# Side-chain replacements in a minibinder against a DUF669 domain-containing protein

The target was a DUF669 domain-containing protein.

Target sequence: MTDFNDIFNQAANATNEDVVSEGGFNPLEEGIYNLTITDVRFDPFKNGQSFAVDYATQNGEQASETFSIETRDKNGAQVKMSRLQNNVNRLTALIVSVQMAGILSADDFRKGDEHVAEVLLALVDLTFWSKVTQRDYEDAKGNKHVNNNFTHSKEEITE

Starting minibinder: SLEAIRAKLAQLRGILEAAEAIYREIQEHMDRLLEELEERGAGVEELLELIREQREWMAEQYGAVRMQQVLQVIGAVRKRIAQLEARAAELEAQ

In silico complex, binder last:
Amino acid sequence: MTDFNDIFNQAANATNEDVVSEGGFNPLEEGIYNLTITDVRFDPFKNGQSFAVDYATQNGEQASETFSIETRDKNGAQVKMSRLQNNVNRLTALIVSVQMAGILSADDFRKGDEHVAEVLLALVDLTFWSKVTQRDYEDAKGNKHVNNNFTHSKEEITE
Amino acid sequence: SLEAIRAKLAQLRGILEAAEAIYREIQEHMDRLLEELEERGAGVEELLELIREQREWMAEQYGAVRMQQVLQVIGAVRKRIAQLEARAAELEAQ
């Protein structure tokens, strides 16, 4: 019987001895993926009031989506309704794609992003289908970037 | 040397095959459990218990492991294979 710790140690040894340092931004290429939720993170330093859901593809490629369900920003101003609706819609689509509709109550939403992220840790290891597209954007400094957009599905996406 | 690279590639491909087999088995077991519960119309509490059962099953089959760790292995090994394949191609072109 193969213990996964043995496989992990073999891989770590085989890659670390020969590893050349690779930094990198890695938006997924456009396509259809079988994604696994690998983490749910709340990081107030990175985006202020948001949380991230991390994914891995069937080939171990990494991706992430950010969400916020806060109705007010860090300065107390009301978040634009269209932004809030978009975040809630995307989060709902994810939850439905892993068949966990109802995991969040109205009370959970009222408690904010950190609490919601903690509840959603229960989704780690769940697998679903997603169609990934790319969207270009330009940051405030004029640098061009590529982000992934996700369309999640419970059922396998064929085209 | 080219022979050393090819030996390392064989080692890495064996590790990849093993990790991918574990990934598939874990995914298939979870999918079957979810399908069974969906047919019965189980609620969120039953689904949360199922996730705990899946994690216990994984621990029994493969030791204390999470799917994230399996996919980390797959990703790291695939990256290293790609690096070595590129290195071998360079040496063969000389």

All structures and changes in binding were computational predictions, and none was measured experimentally.

## Arg66→Tyr/Val77→Lys

In the starting design, the first incumbent, loop residue Arg66 formed a salt bridge with target Asp125, and Val77 in helix 3 touched target Ala11. Replacing both was predicted to impair binding severely. The mutant could not be placed reliably on the target, so no contacts explained the loss, although a charge beside nonpolar Ala11 may have contributed.

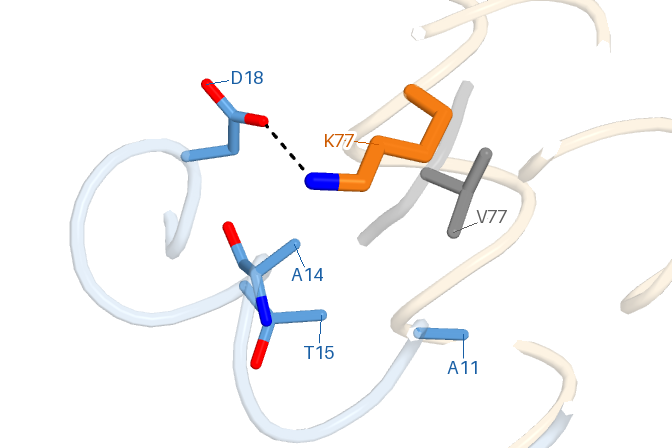
Val77→Lys, with the old side chain gray, the new one orange, and target Ala11, Ala14, Thr15 and Asp18 blue. The close-ups each come from a single predicted structure, whose polar contacts are dashed; the description keeps to bonds found in a majority of the models.

## Tyr62→Leu/Leu71→Glu

Tyr62 in helix 2 shared a backbone hydrogen bond with target Phe4, while Leu71 in helix 3 lay against target Thr36, Ala56 and Gln58. The mutant greatly underperformed the incumbent in silico. Its binding mode was uncertain, but partly burying a carboxylate in place of leucine was one plausible cost.

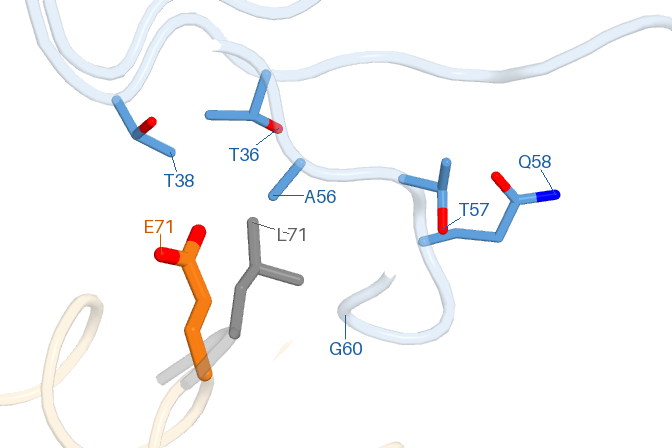
Leu71→Glu, overlaid on the earlier pose, near target Thr36, Ala56 and Gln58.

## Ile15→Val/Val70→Trp

Ile15 in helix 1 contacted target Gln10 and Ala11, and Val70 in helix 3 met target Phe4. Predicted binding was weaker after the replacements. Both positions kept their partners, Trp70 also reached target Ile7, and binder Lys8 and Gln11 gained contact with target Ala14. These added contacts left the loss unexplained.

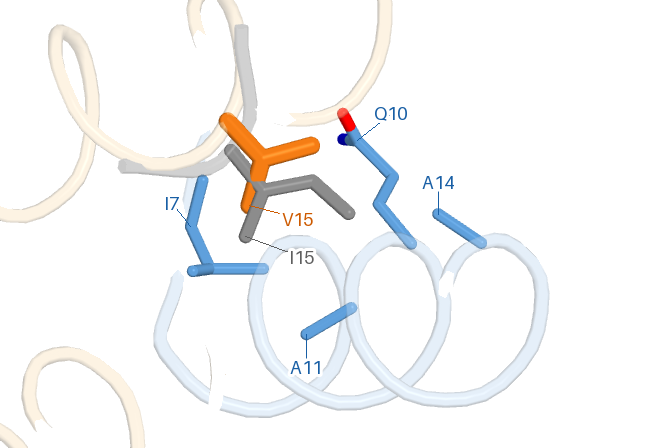
Ile15→Val beside target Ile7, Gln10, Ala11 and Ala14.

## Ile51→Trp/Val65→Phe/Arg66→Leu/Val73→Met

Ile51 in helix 2 touched target Leu126, and loop residues Val65 and Arg66 engaged target Phe4 and Asp125, respectively. Val73 in helix 3 sat among target Phe4, Phe8 and Ala11. The result was a large predicted loss, with no dependable model of the complex. Enlarging three nonpolar side chains may have crowded the interface, though no single replacement could be blamed.

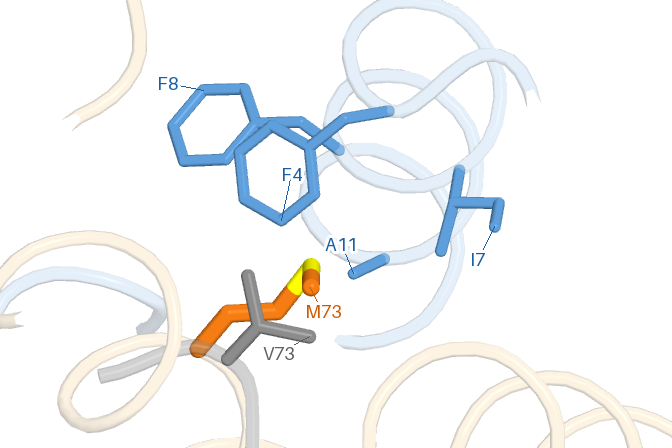
Val73→Met with target Phe4, Ile7, Phe8 and Ala11.

## Leu47→Val/Ile51→Leu

One turn apart in helix 2, Leu47 rested on target Met100 and Ile51 on target Leu126. This mutant outperformed the starting design in silico and became the incumbent. Val47 touched both target residues, while Leu51 stayed on Leu126. The two altered shapes probably fitted this hydrophobic patch better while preserving its nonpolar pairing.

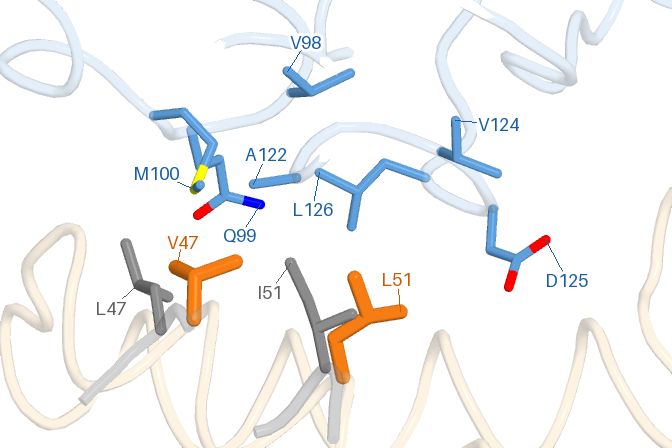
Leu47→Val/Ile51→Leu facing target Met100, Val124 and Leu126.

## Gln27→Lys/Glu38→Lys/Glu39→Ala/Lys79→Arg

In helix 1, Gln27 touched target Thr127, and Glu38 paired with target Lys154 but lay near the like charge of target Glu155. Neither Glu39 nor Lys79, in helix 3, had a consistent partner. The replacements were predicted to improve binding, and all were carried forward.

Lys27 kept the Thr127 contact and hydrogen-bonded to target Asn34, while Lys38 contacted target Gln99 and formed a salt bridge with Glu155. Ala39 remained unengaged, and Arg79 only grazed target Gly60. The charge reversal and the hydrogen bond were both plausible contributors, but neither was tested alone.

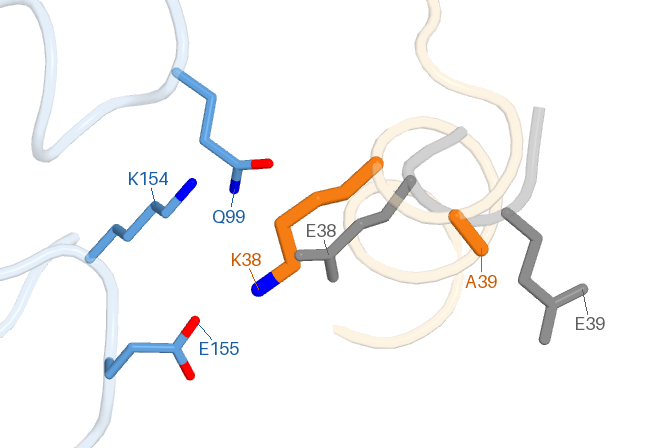
Glu38→Lys/Glu39→Ala near target Gln99, Lys154 and Glu155.

## Ile15→Pro/Arg55→Met/Tyr62→Glu/Gln83→Val

Ile15 lay against target Gln10 and Ala11. Arg55 in helix 2 hydrogen-bonded to the backbone of target Val124 and paired with target Asp125. Tyr62 engaged target Thr2 and Phe4, and Gln83 in helix 3 brushed target Asp18. Predicted binding was far weaker, and the mutant had no well-defined position on the target. Proline may have disrupted helix 1, and methionine could not have reproduced the polar bonds of arginine.

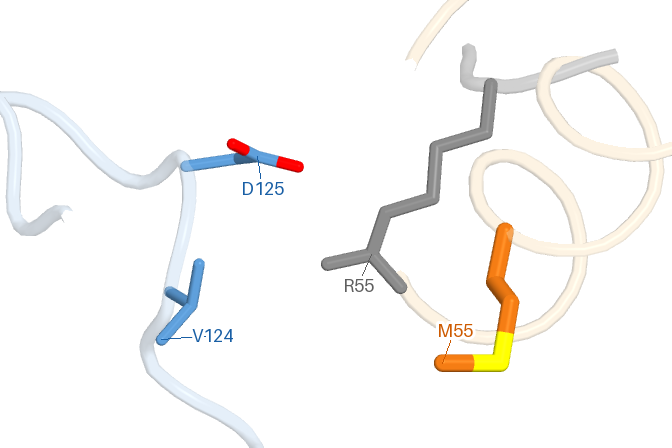
Arg55→Met, overlaid on the earlier pose, with target Val124 and Asp125.

## Lys27→Arg/Tyr62→Glu

Binder Lys27 contacted target Asn34 and Thr127, while Tyr62 touched target Thr2 and bonded through its backbone to target Phe4. A large predicted loss followed their replacement. Arg27 hydrogen-bonded to Thr127 instead of Asn34, and Glu62 lost the backbone bond and sat against target Asp3. Repulsion between these acids may have shifted the target's N-terminus, whose Met1 now touched binder Glu25, Trp57 and Gln61.

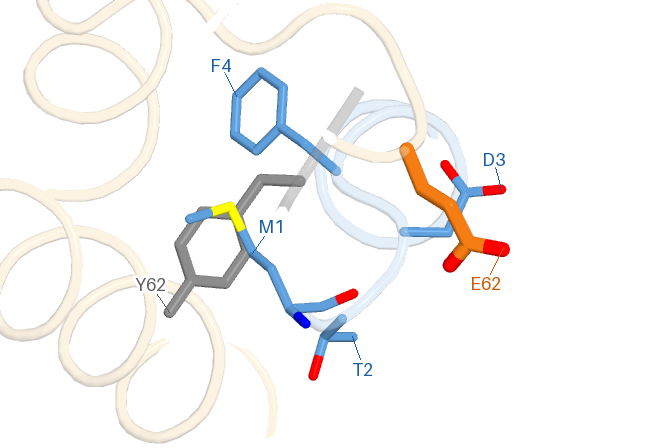
Tyr62→Glu beside target Met1, Thr2, Asp3 and Phe4.

## Arg66→Ser/Gln68→Lys

Loop residue Arg66 paired with target Asp125, and Gln68 in helix 3 touched target Thr38. The mutant showed a predicted gain and became the incumbent. Ser66 had no regular partner, whereas Lys68 kept the Thr38 contact and added a salt bridge to target Asp39. Binder Arg79 also paired with target Asp18, although Lys27 and Val77 lost their packing against target Asn34 and Ala11, respectively. The new charge pairs may have outweighed these losses, and the Arg66 bridge was evidently dispensable in this setting.

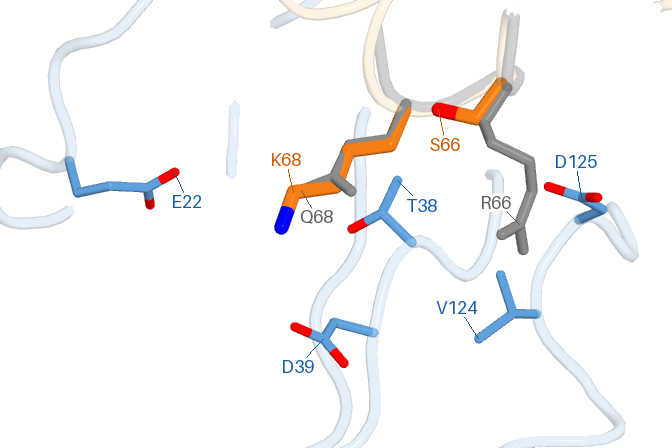
Arg66→Ser/Gln68→Lys with target Thr38, Asp39 and Asp125.

## Val44→Trp/Val47→Ala/Leu48→Lys/Val65→Leu

Val44, Val47 and Leu48 in helix 2 all contacted target Met100, with Val44 also reaching target Ile103 and Leu48 target Ala122. Val65 touched target Phe4. Together, the replacements were predicted to impair binding.

Trp44 added a hydrogen bond to the backbone of target Gly102, and Leu65 stayed on Phe4. However, Ala47 scarcely reached Met100, Lys48 lost it, and binder Lys68 no longer paired with target Asp39. Thinner hydrophobic cover over Met100 was a likely cost.

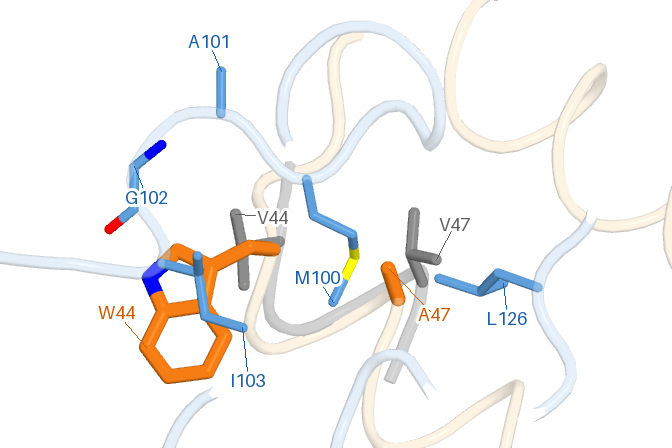
Val44→Trp/Val47→Ala near target Met100, Gly102, Ile103 and Leu126.

## Leu51→Val/Leu71→Gln

Binder Leu51 rested on target Leu126, and Leu71 on target Thr36, Ala56 and Gln58. This mutant underperformed the incumbent in silico. Val51 made only marginal contact with target Val124 and Leu126. Gln71 hydrogen-bonded to target Thr36 and the Thr57 backbone but left Gln58, and the bridge from Lys68 to target Asp39 disappeared. The new hydrogen bonds apparently did not compensate for the lost packing and charge pair.

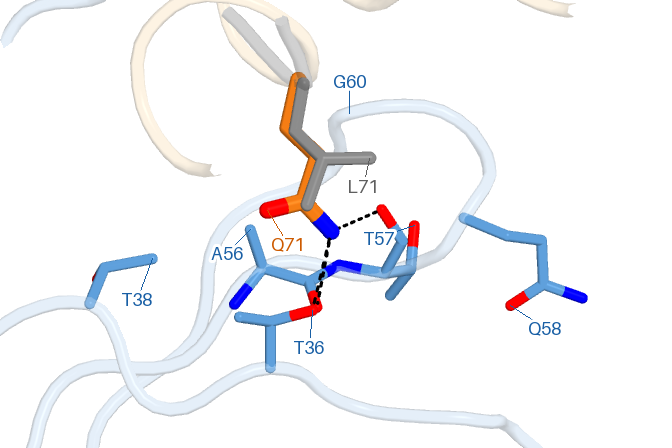
Leu71→Gln among target Thr36, Ala56, Thr57 and Gln58.

## Ile22→Val/Met30→Arg/Leu51→Tyr/Gln61→Ser

In helix 1, Ile22 touched target Ile7 and Met30 target Asp125. In helix 2, Leu51 met target Leu126, and Gln61 skimmed target Met1 and Thr2. Predicted binding was weaker than that of the incumbent.

Val22 moved to target Phe4, Arg30 bonded to the target backbone at Ala122 and Val124, and Ser61 remained peripheral. Tyr51 left Leu126 for target Leu121, Ala122 and Val124. Binder Val44 and Leu48 lost target Met100, which met binder Leu34 and Leu37 instead, suggesting that the larger side chains had displaced helix 2.

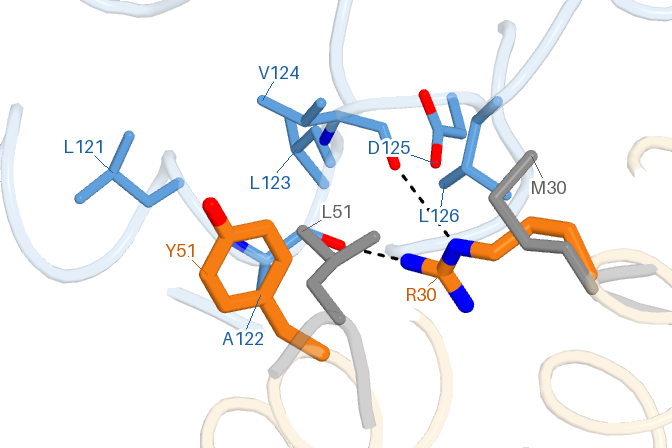
Met30→Arg/Leu51→Tyr, with the old binder overlaid on the new pose, along target Leu121 to Leu126.

## Lys68→Arg/Gly75→Leu

In helix 3, Lys68 engaged target Thr38 and Asp39, while Gly75 lay just within reach of target Asn59 and Gly60. The pair of replacements was predicted to impair binding greatly. Arg68 kept both partners and Leu75 pressed against Gly60, but binder Val73 lost target Ala11 and Arg79 lost its bridge to target Asp18. Bulk in place of glycine may have levered helix 3 away, although an effect of arginine could not be excluded.

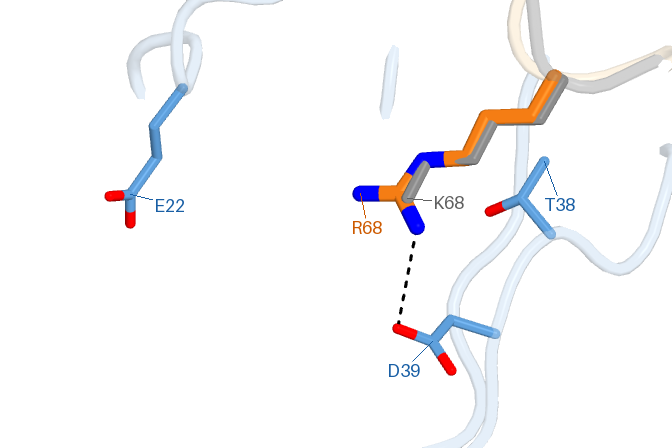
Lys68→Arg with target Glu22, Thr38 and Asp39.

## Val44→Ile/Ala76→Arg

Val44 contacted target Met100 and Ile103, and Ala76 in helix 3 sat against target Asp18 and Val19. Replacing them gave a predicted loss. Ile44 added contact with target Gly102, while Arg76 left its former partners to touch target Thr15 and pair with target Glu22. Binder Val73 and Arg79 again lost target Ala11 and Asp18, respectively, so a long side chain at 76 may also have disturbed the seating of helix 3.

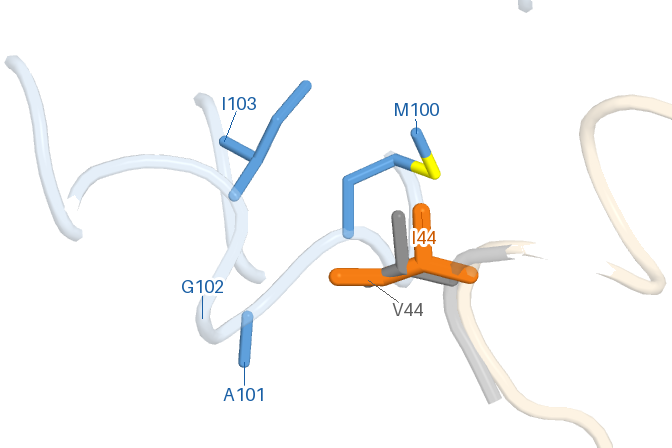
Val44→Ile beside target Met100, Gly102 and Ile103.

## Ala19→Leu/Lys27→Gly/Lys68→Arg/Ile74→Val

In helix 1, Ala19 grazed target Ile7 and Lys27 touched target Thr127. In helix 3, Lys68 engaged target Thr38 and Asp39, and Ile74 met target Asn59. The mutant underperformed in silico by a wide margin.

Leu19 reached target Phe4 and Ile7, and Val74 kept its partner, but Gly27 made no lasting contact and Arg68 lacked the salt bridge. Binder Tyr62 lost its backbone bond to target Phe4, and Leu71 and Val73 lost target Thr36 and Ala11, respectively. Such scattered losses suggested a broad shift that could not be assigned to one replacement.

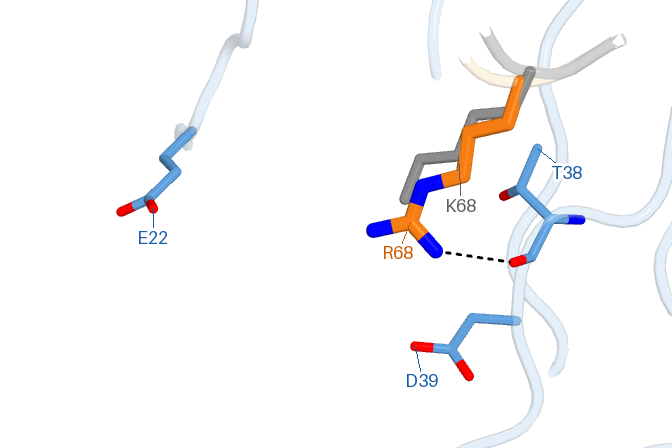
Lys68→Arg in this mutant, near target Glu22, Thr38 and Asp39.

## Leu47→Val/Ile51→Leu/Gln27→Lys/Glu38→Lys/Glu39→Ala/Lys79→Arg/Arg66→Ser/Gln68→Lys

The best design overall carried these eight replacements. Its interface was modelled with confidence, and its predicted binding was far stronger than that of the starting design.

Final sequence: SLEAIRAKLAQLRGILEAAEAIYREIKEHMDRLLEELKARGAGVEEVLELLREQREWMAEQYGAVSMKQVLQVIGAVRRRIAQLEARAAELEAQ

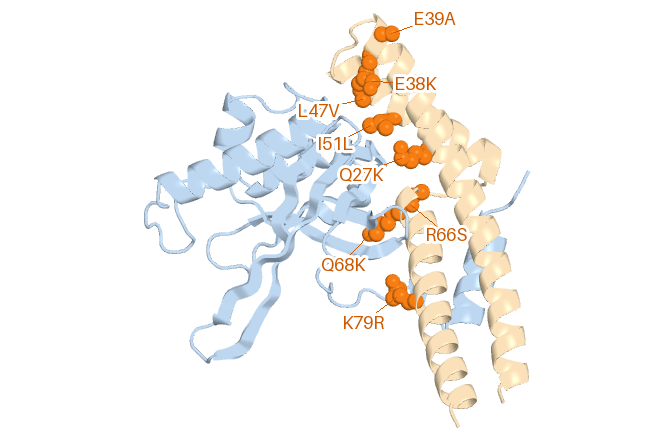
The final complex, with the target pale blue, the binder pale orange and the replaced side chains as orange spheres.

The predictions favored medium-sized aliphatic side chains at the core of the interface. Binder Val44, Val47, Leu48 and Leu51 covered the target patch around Met100 and Leu126. Ile15, Val65, Val70 and Val73 held the target helix bearing Phe4 and Ala11, and Leu71 lay over target Thr36, Ala56 and Gln58.

Around this core, the favored design placed positive charges opposite target acids: Arg55 at Asp125, Lys68 at Asp39 and Arg79 at Asp18. It also kept the backbone bond from Tyr62 to target Phe4, and lysines at 27 and 38 against target Thr127 and Gln99.

Because replacements were always combined, the features to avoid remained inferences. The predictions disfavored mutants with acids at binder position 62 or 71, polar residues at 48 or 71, aromatics or valine at 51, or bulk at 70, 75 or 76, even when those side chains made new contacts.